Mutational analysis of a minibinder against SdhE

The target is the FAD assembly factor SdhE from Alphaproteobacteria.

Target sequence: MENYLNKLKYRSWHRGTKEADLFLGNFFDNNFSKMTKVQLKNYEKFLIEINDSELIYIIKKEKSWPESLPKDIIRLIEEYISSEDSRRKF

Starting sequence of the 68-residue minibinder: SKEQEALRKELGSLAREANKVGAMKKAFKQLIKIKDLIEGGTPKELKKAKKELKKLRKYIEKKKKEAQ

Co-folded model of the target and the binder:
């Protein structure tokens, strides 16, 4: 488990743009502990399949999620976006 | 089990607090250890998970005070 979680943490923080790094890196750090083994596997698939430029438009609500992406992961990300933990203070 | 569910929620809360106070690099391995104990789910593992959660909570609370 530790090596797999280290791999996912690394991939989340090393997307290649500051925006994607910060979003996915913080998402993973805040949410990995509650993910089941199935969800972690689906998150890995999500990381492989998501286009980082497209991700930024999607979280800004300017584009829809591709249907090919794991829906359980999309749900977790949407919950994170709506939470205080996604960093936007009011 | 319901005990596992409660412990997962507590672990999730600690992970979020650790990230908020900049302690994730140091806390990450311990969070994984506790997660593995919780998912193992035996009475012995859950007892150890509770013990390790208490230690990690004390560490995170200390880091929260230092961040004030």
């Amino acid at each position: 488990m530790e090596n797999y979680l280290n791999k996912l943490k690394y991939r989340s923080w090393h997307r290649g743009t500051k925006e994607a790094d910060l979003f996915l890196g913080n998402f993973f750090d805040n949410n990995f502990s509650k993910m089941t083994k199935v969800q972690l596997k689906n998150y890995e698939k999500f990381l492989i399949e998501i286009n980082d430029s497209e991700l930024i438009y999607i979280i800004k609500k300017e584009k829809s999620w591709p249907e090919s992406l794991p829906k359980d992961i999309i749900r977790l990300i949407e919950e994170y976006i709506s939470s205080e933990d996604s960093r936007r203070k009011f | 089990s319901k005990e596992q569910e409660a412990l997962r929620k507590e672990l999730g809360s600690l992970a979020r607090e650790a990230n908020k106070v900049g302690a994730m690099k140091k806390a990450f391995k311990q969070l994984i250890k506790i997660k593995d104990l919780i998912e193992g789910g035996t009475p012995k593992e859950l007892k150890k998970a509770k013990k390790e959660l208490k230690k990690l909570r004390k560490y995170i609370e200390k880091k929260k005070k230092e961040a004030q």

All structures and binding outcomes described here are computed predictions rather than measurements.

1. The first design changes binder leucine 11 to glutamate, phenylalanine 28 to serine, lysine 29 to leucine and leucine 31 to lysine. Originally, Leu11 rests on target Ser33, Lys29 on target Glu2 and Leu31 on target Phe32, while binder Phe28 lies against target Leu5, Asn6, Lys9, Phe28 and Phe32. Swapping in these residues is predicted to leave a far weaker binder. No reliable pose emerges, plausibly because nonpolar contact is lost, and the starting design remains the current lead.

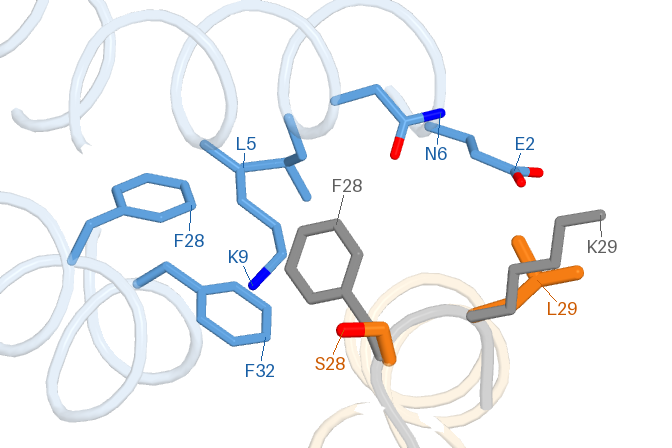
Phenylalanine 28 to serine and lysine 29 to leucine are overlaid on the earlier pose, with old side chains gray, new ones orange, and target Glu2, Leu5, Phe28 and Phe32 blue. These views use one predicted model apiece and draw its polar contacts as dashes; the text goes by what most predictions agree on, which may be fewer bonds.

2. This design changes asparagine 19 to proline, methionine 24 to phenylalanine, phenylalanine 28 to isoleucine and leucine 31 to phenylalanine. Asn19 hydrogen-bonds to target Asn26 and touches target Asn30, and the others all meet target Phe32. The mutations are expected to weaken binding greatly. The binder cannot be placed with confidence; proline may distort helix 1, or the reshaped side chains may fit poorly around target Phe32.

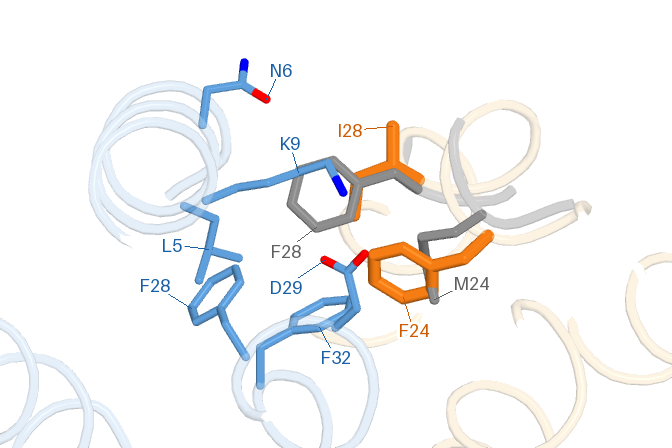
Phenylalanine 28 to isoleucine and methionine 24 to phenylalanine are overlaid on the earlier pose beside target Leu5, Phe28, Asp29 and Phe32.

3. Leucine 31 to tryptophan alters a single helix 2 residue that contacts target Phe32. In this variant, predicted recognition of the target is far poorer. No dependable complex forms in the model, which suggests that the bulky indole ring lacks room here.

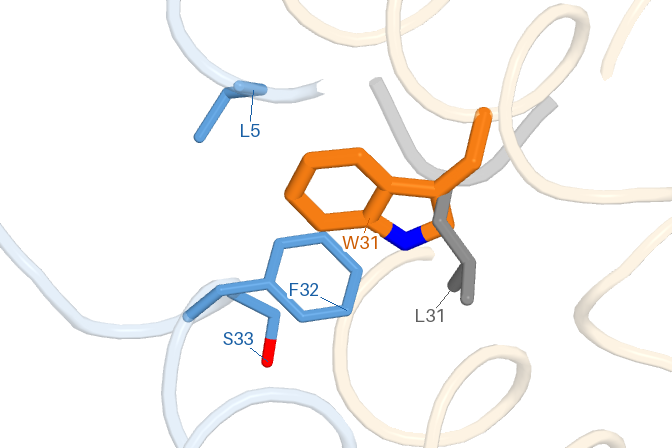
Leucine 31 to tryptophan is shown with target Leu5, Phe32 and Ser33.

4. Arginine 16 to glutamate is combined with asparagine 19 to proline, methionine 24 to glutamine and phenylalanine 28 to isoleucine. Arg16 touches target Asn30 and forms a salt bridge with target Asp85, while Met24 lies on target Asp29 and Phe32. These swaps are predicted to give a weaker binder. The pose shifts: Glu16 has no stable partner, Pro19 and Gln24 only graze the target, and Ile28 sits on target Asp29 and Phe32. Binder Ile32 and Lys35 gain contacts, but Lys29 leaves target Glu2. Repulsion between Glu16 and target Asp85 may contribute.

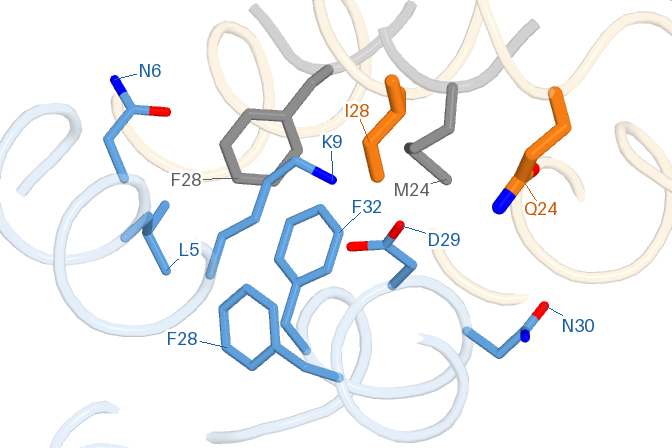
Phenylalanine 28 to isoleucine and methionine 24 to glutamine appear with target Leu5, Asp29, Asn30 and Phe32.

5. Here the mutations are arginine 16 to glutamate, phenylalanine 28 to valine, lysine 35 to aspartate and aspartate 36 to glutamate. Lys35 hydrogen-bonds to the backbone of target Ser33 and Met35, and Asp36 touches target Met1. The set is expected to weaken binding severely. With no credible pose, the cause is uncertain, although the design reverses two interface charges and removes an aromatic ring.

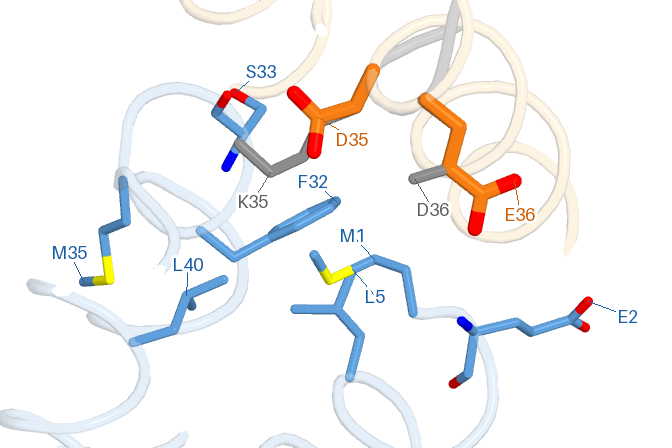
Lysine 35 to aspartate and aspartate 36 to glutamate are overlaid on the earlier pose near target Met1, Ser33 and Met35.

6. Leucine 11 to threonine shortens the helix 1 side chain resting on target Ser33. Predicted recognition is essentially intact, and the mutation is not carried forward. Thr11 only brushes that serine, so close packing here appears dispensable in this background.

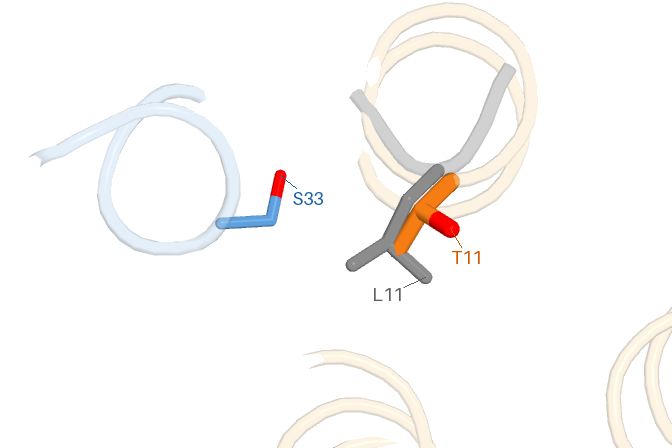
Leucine 11 to threonine is shown beside target Ser33.

7. Glycine 12 to proline replaces a helix 1 residue that scarcely reaches target Ser33. Swapping in proline is predicted to make a stronger binder, and this design becomes the current lead. Pro12 packs against target Lys34, although packing is lost between Asn19 and target Asn30, Met24 and target Phe32, and Asp36 and target Met1. Proline often disrupts helices, but here its ring may offer a useful nonpolar surface to the lysine.

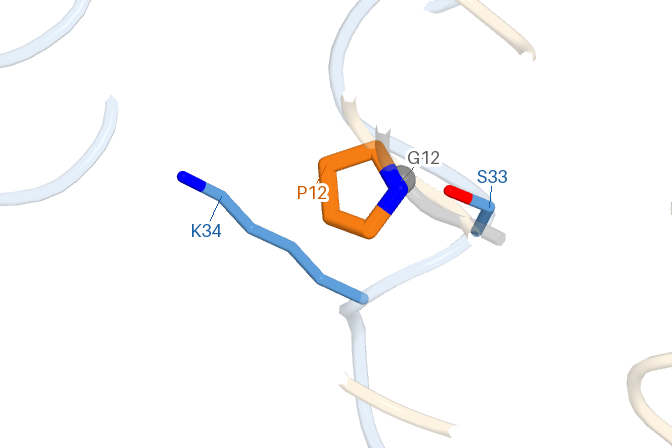
Glycine 12 to proline is shown with target Ser33 and Lys34.

8. Leucine 11 to tyrosine enlarges the side chain facing target Ser33. The mutation is expected to weaken binding greatly. Tyr11 still contacts the serine, while a hydrogen bond that Asn19 makes to target Asn30 in the current lead disappears. These modest changes do not explain so large an effect.

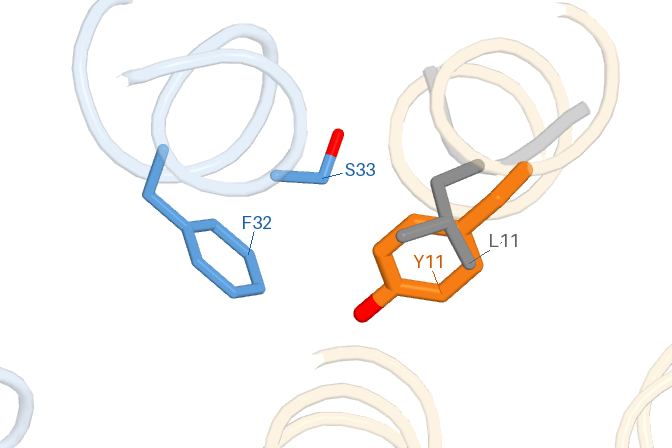
Leucine 11 to tyrosine appears with target Phe32 and Ser33.

9. Proline 12 to alanine removes the ring lying against target Lys34. In this variant, modelled recognition is poorer. Ala12 makes a backbone hydrogen bond to target Ser33 instead. Since both glycine and alanine fall short of proline, packing against the lysine probably matters.

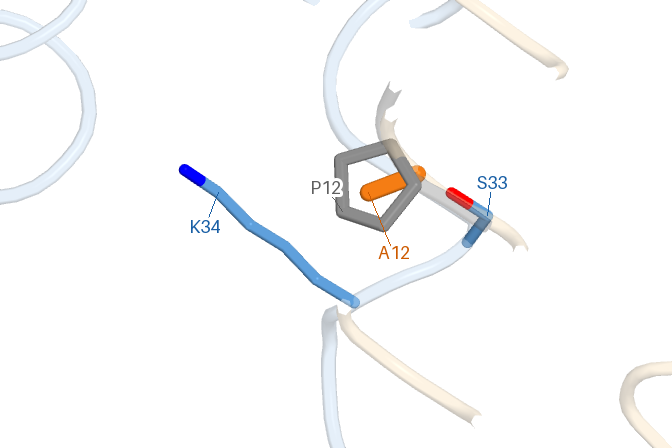
Proline 12 to alanine is shown with target Ser33 and Lys34.

10. Phenylalanine 28 to asparagine changes only the binder ring that lies among target Leu5, Asn6, Lys9, Phe28 and Phe32. The swap is predicted to leave a much weaker binder. No convincing pose remains, presumably because a small polar amide cannot cover this largely hydrophobic patch. Loss of the ring may therefore also have contributed in the earlier combinations.

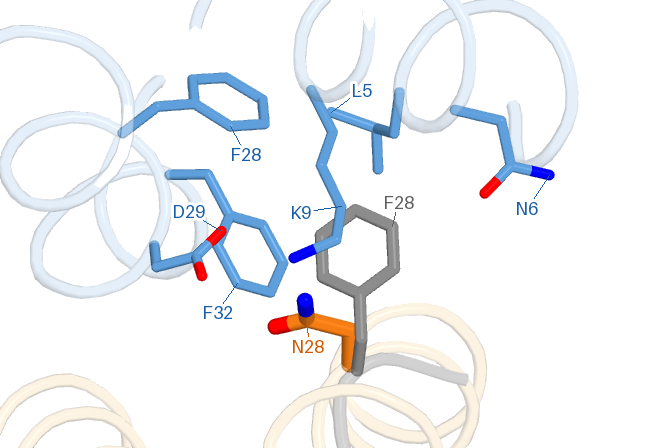
Phenylalanine 28 to asparagine is overlaid on the earlier pose among target Leu5, Asn6, Lys9, Phe28 and Phe32.

11. This design changes leucine 11 to asparagine, proline 12 to aspartate, phenylalanine 28 to methionine and lysine 35 to tyrosine. The old residues contact the hydrophobic patch and the target stretch from Ser33 to Met35. The combination is expected to weaken binding sharply. Its placement is unresolved, and the effect of methionine cannot be separated from that of the other mutations.

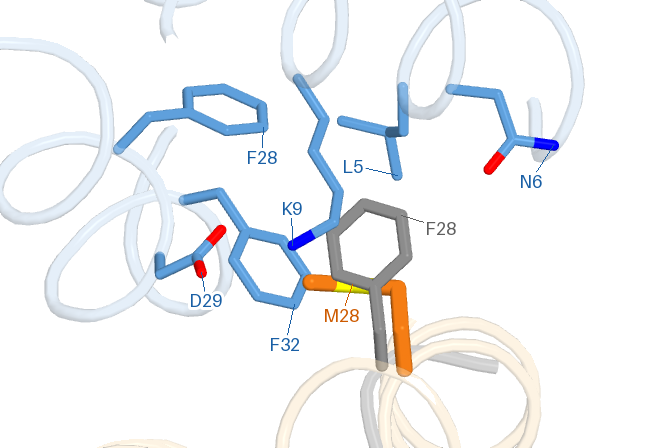
Phenylalanine 28 to methionine is overlaid on the earlier pose near target Leu5, Lys9, Phe28 and Phe32.

12. Lysine 35 to glutamate replaces the helix 2 residue that hydrogen-bonds to the target backbone at Ser33 and Met35. Predicted recognition is far poorer. The model finds no trustworthy pose, probably because a carboxylate cannot donate hydrogen bonds to backbone carbonyls as the lysine ammonium group can.

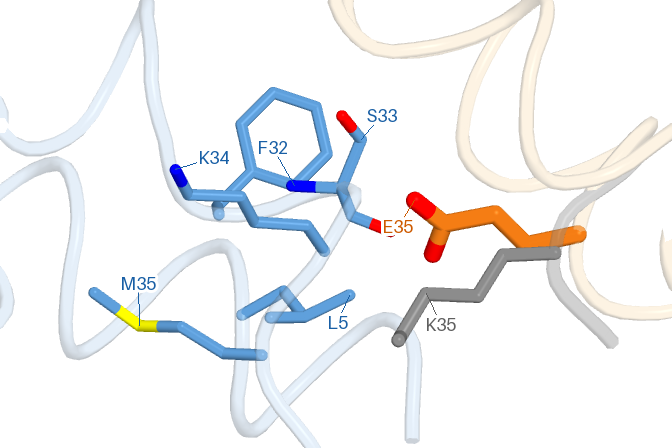
Lysine 35 to glutamate is shown with target Phe32, Ser33, Lys34 and Met35.

13. Aspartate 36 to methionine alters a helix 2 residue with no persistent target contact in the current lead. Swapping in methionine is predicted to give a stronger binder, which becomes the current lead with Pro12 retained. Met36 lies against target Met1, restoring a contact lost in design 7. A long nonpolar side chain probably suits that partner better than a short charged one.

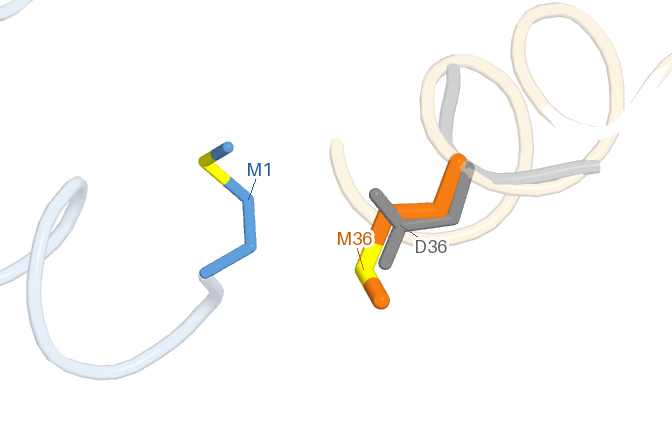
Aspartate 36 to methionine appears beside target Met1.

14. Serine 13 to arginine accompanies lysine 20 to arginine, leucine 31 to isoleucine and, in helix 3, glutamate 61 to aspartate. Of the old residues, only Leu31 has a steady contact, with target Phe32. The mutations are expected to improve binding, and all four enter the current lead. Ile31 keeps that contact, Met24 regains target Phe32, and Arg20 grazes target Arg88, while Asn19 loses its hydrogen bond to target Asn30. Arg13 and Asp61 have no lasting target partners. Better packing around target Phe32 is plausible, but no single mutation can be credited.

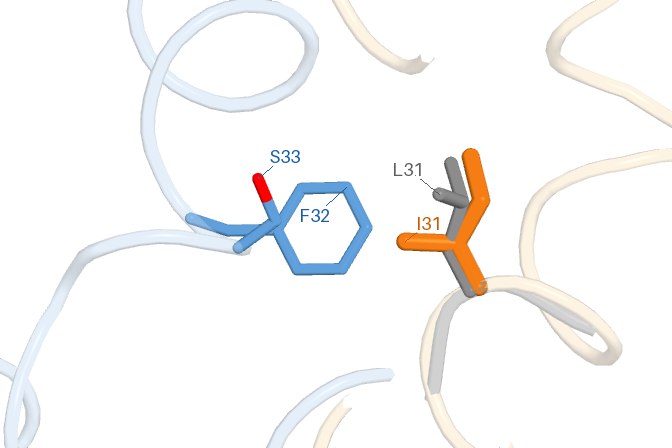
Leucine 31 to isoleucine is shown with target Phe32 and Ser33.

15. This design changes asparagine 19 to proline, arginine 20 to lysine, methionine 24 to glutamine and lysine 35 to serine. Asn19 and Lys35 supply hydrogen bonds, Arg20 skims target Arg88, and Met24 covers target Asp29 and Phe32. In this variant, computed recognition is much poorer. No pose is well defined, possibly because proline disturbs helix 1 and serine is too short to reach the target backbone.

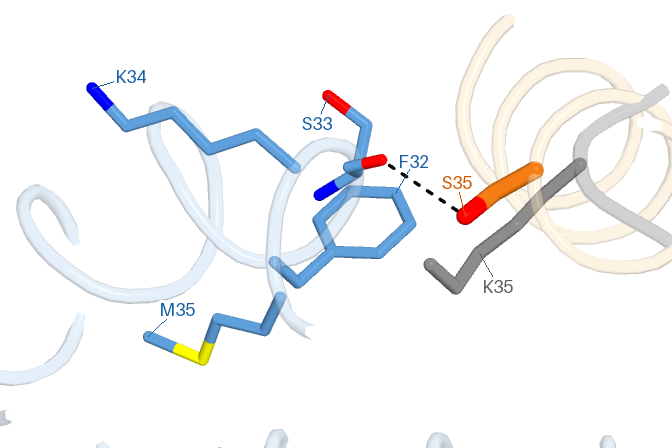
Lysine 35 to serine is shown with target Phe32, Ser33, Lys34 and Met35.

16. Leucine 11 to valine trims the side chain resting on target Ser33. The swap is predicted to leave a far weaker binder. Val11 makes only glancing contact with the serine, but so does the tolerated threonine of design 6. The contacts do not explain the difference, which may reflect threonine's hydroxyl or the mutations acquired since.

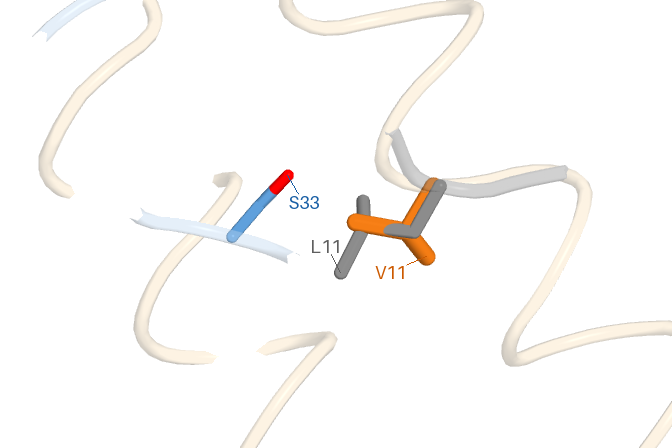
Leucine 11 to valine appears beside target Ser33.

17. Alanine 15 to phenylalanine is combined with asparagine 19 to proline, methionine 36 to aspartate and alanine 49 to valine. Ala15 lightly touches target Asp29 and Ser33, Asn19 bonds to target Asn26, Met36 meets target Met1, and Ala49 has no steady target contact. The set is expected to weaken binding greatly. The binder shifts, placing Phe15 on much of the patch that binder Phe28 occupies in the current lead. Arg8 and Leu11 gain contacts, but Pro12, Arg16 and position 36 lose their partners, and Pro19 only grazes target Lys9. The added ring may compete for the patch and displace the interface.

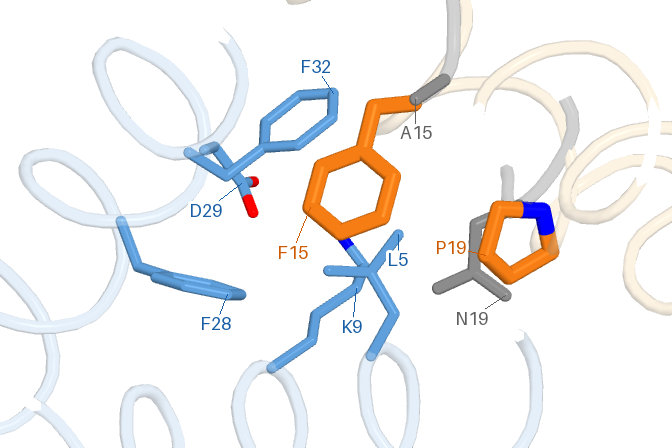
Alanine 15 to phenylalanine and asparagine 19 to proline appear near target Leu5, Lys9, Phe28, Asp29 and Phe32, with the old binder overlaid on the new pose.

Design 14 is the best overall, with a confidently modelled interface and far better predicted binding than the starting design. It carries Pro12, Arg13, Arg20, Ile31, Met36 and Asp61.

Final sequence: SKEQEALRKELPRLAREANRVGAMKKAFKQIIKIKMLIEGGTPKELKKAKKELKKLRKYIDKKKKEAQ

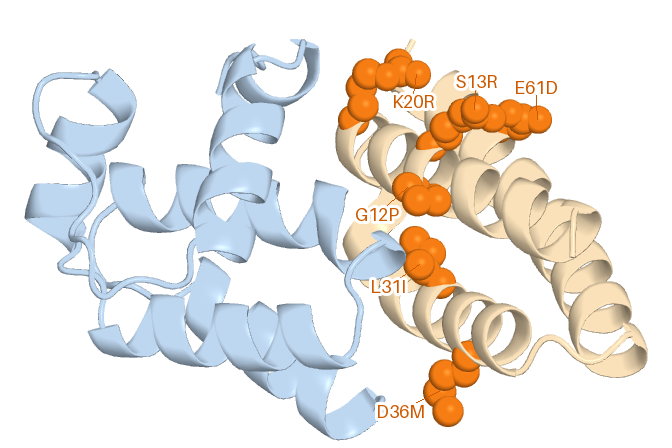
The whole final complex shows the target in pale blue, the binder in pale orange, and side chains that differ from the start as orange spheres.

The predictions favor a binder whose helix 2 sets the aromatic ring of Phe28 against target Leu5, Asn6, Lys9, Phe28 and Phe32. Around it they favor moderately sized nonpolar side chains: Met24 and Ile31 on target Phe32, and Met36 on target Met1. Position 35 appears to need a long hydrogen-bond donor such as lysine for the target backbone. On helix 1, they favor Pro12 against target Lys34 and keeping Leu11 beside target Ser33. The best design also retains Arg16 paired with target Asp85, Asn19 bonded to target Asn26, and Lys29 and Ile32 on target Glu2, although neither these nor Met24 are tested individually.

The predictions disfavor a small polar residue at binder position 28, tryptophan at 31, an acid at 35, and tyrosine or valine at 11. Proline at 19, glutamate at 16 and phenylalanine at 15 also accompany weaker predicted binding, though that evidence comes only from combined mutations.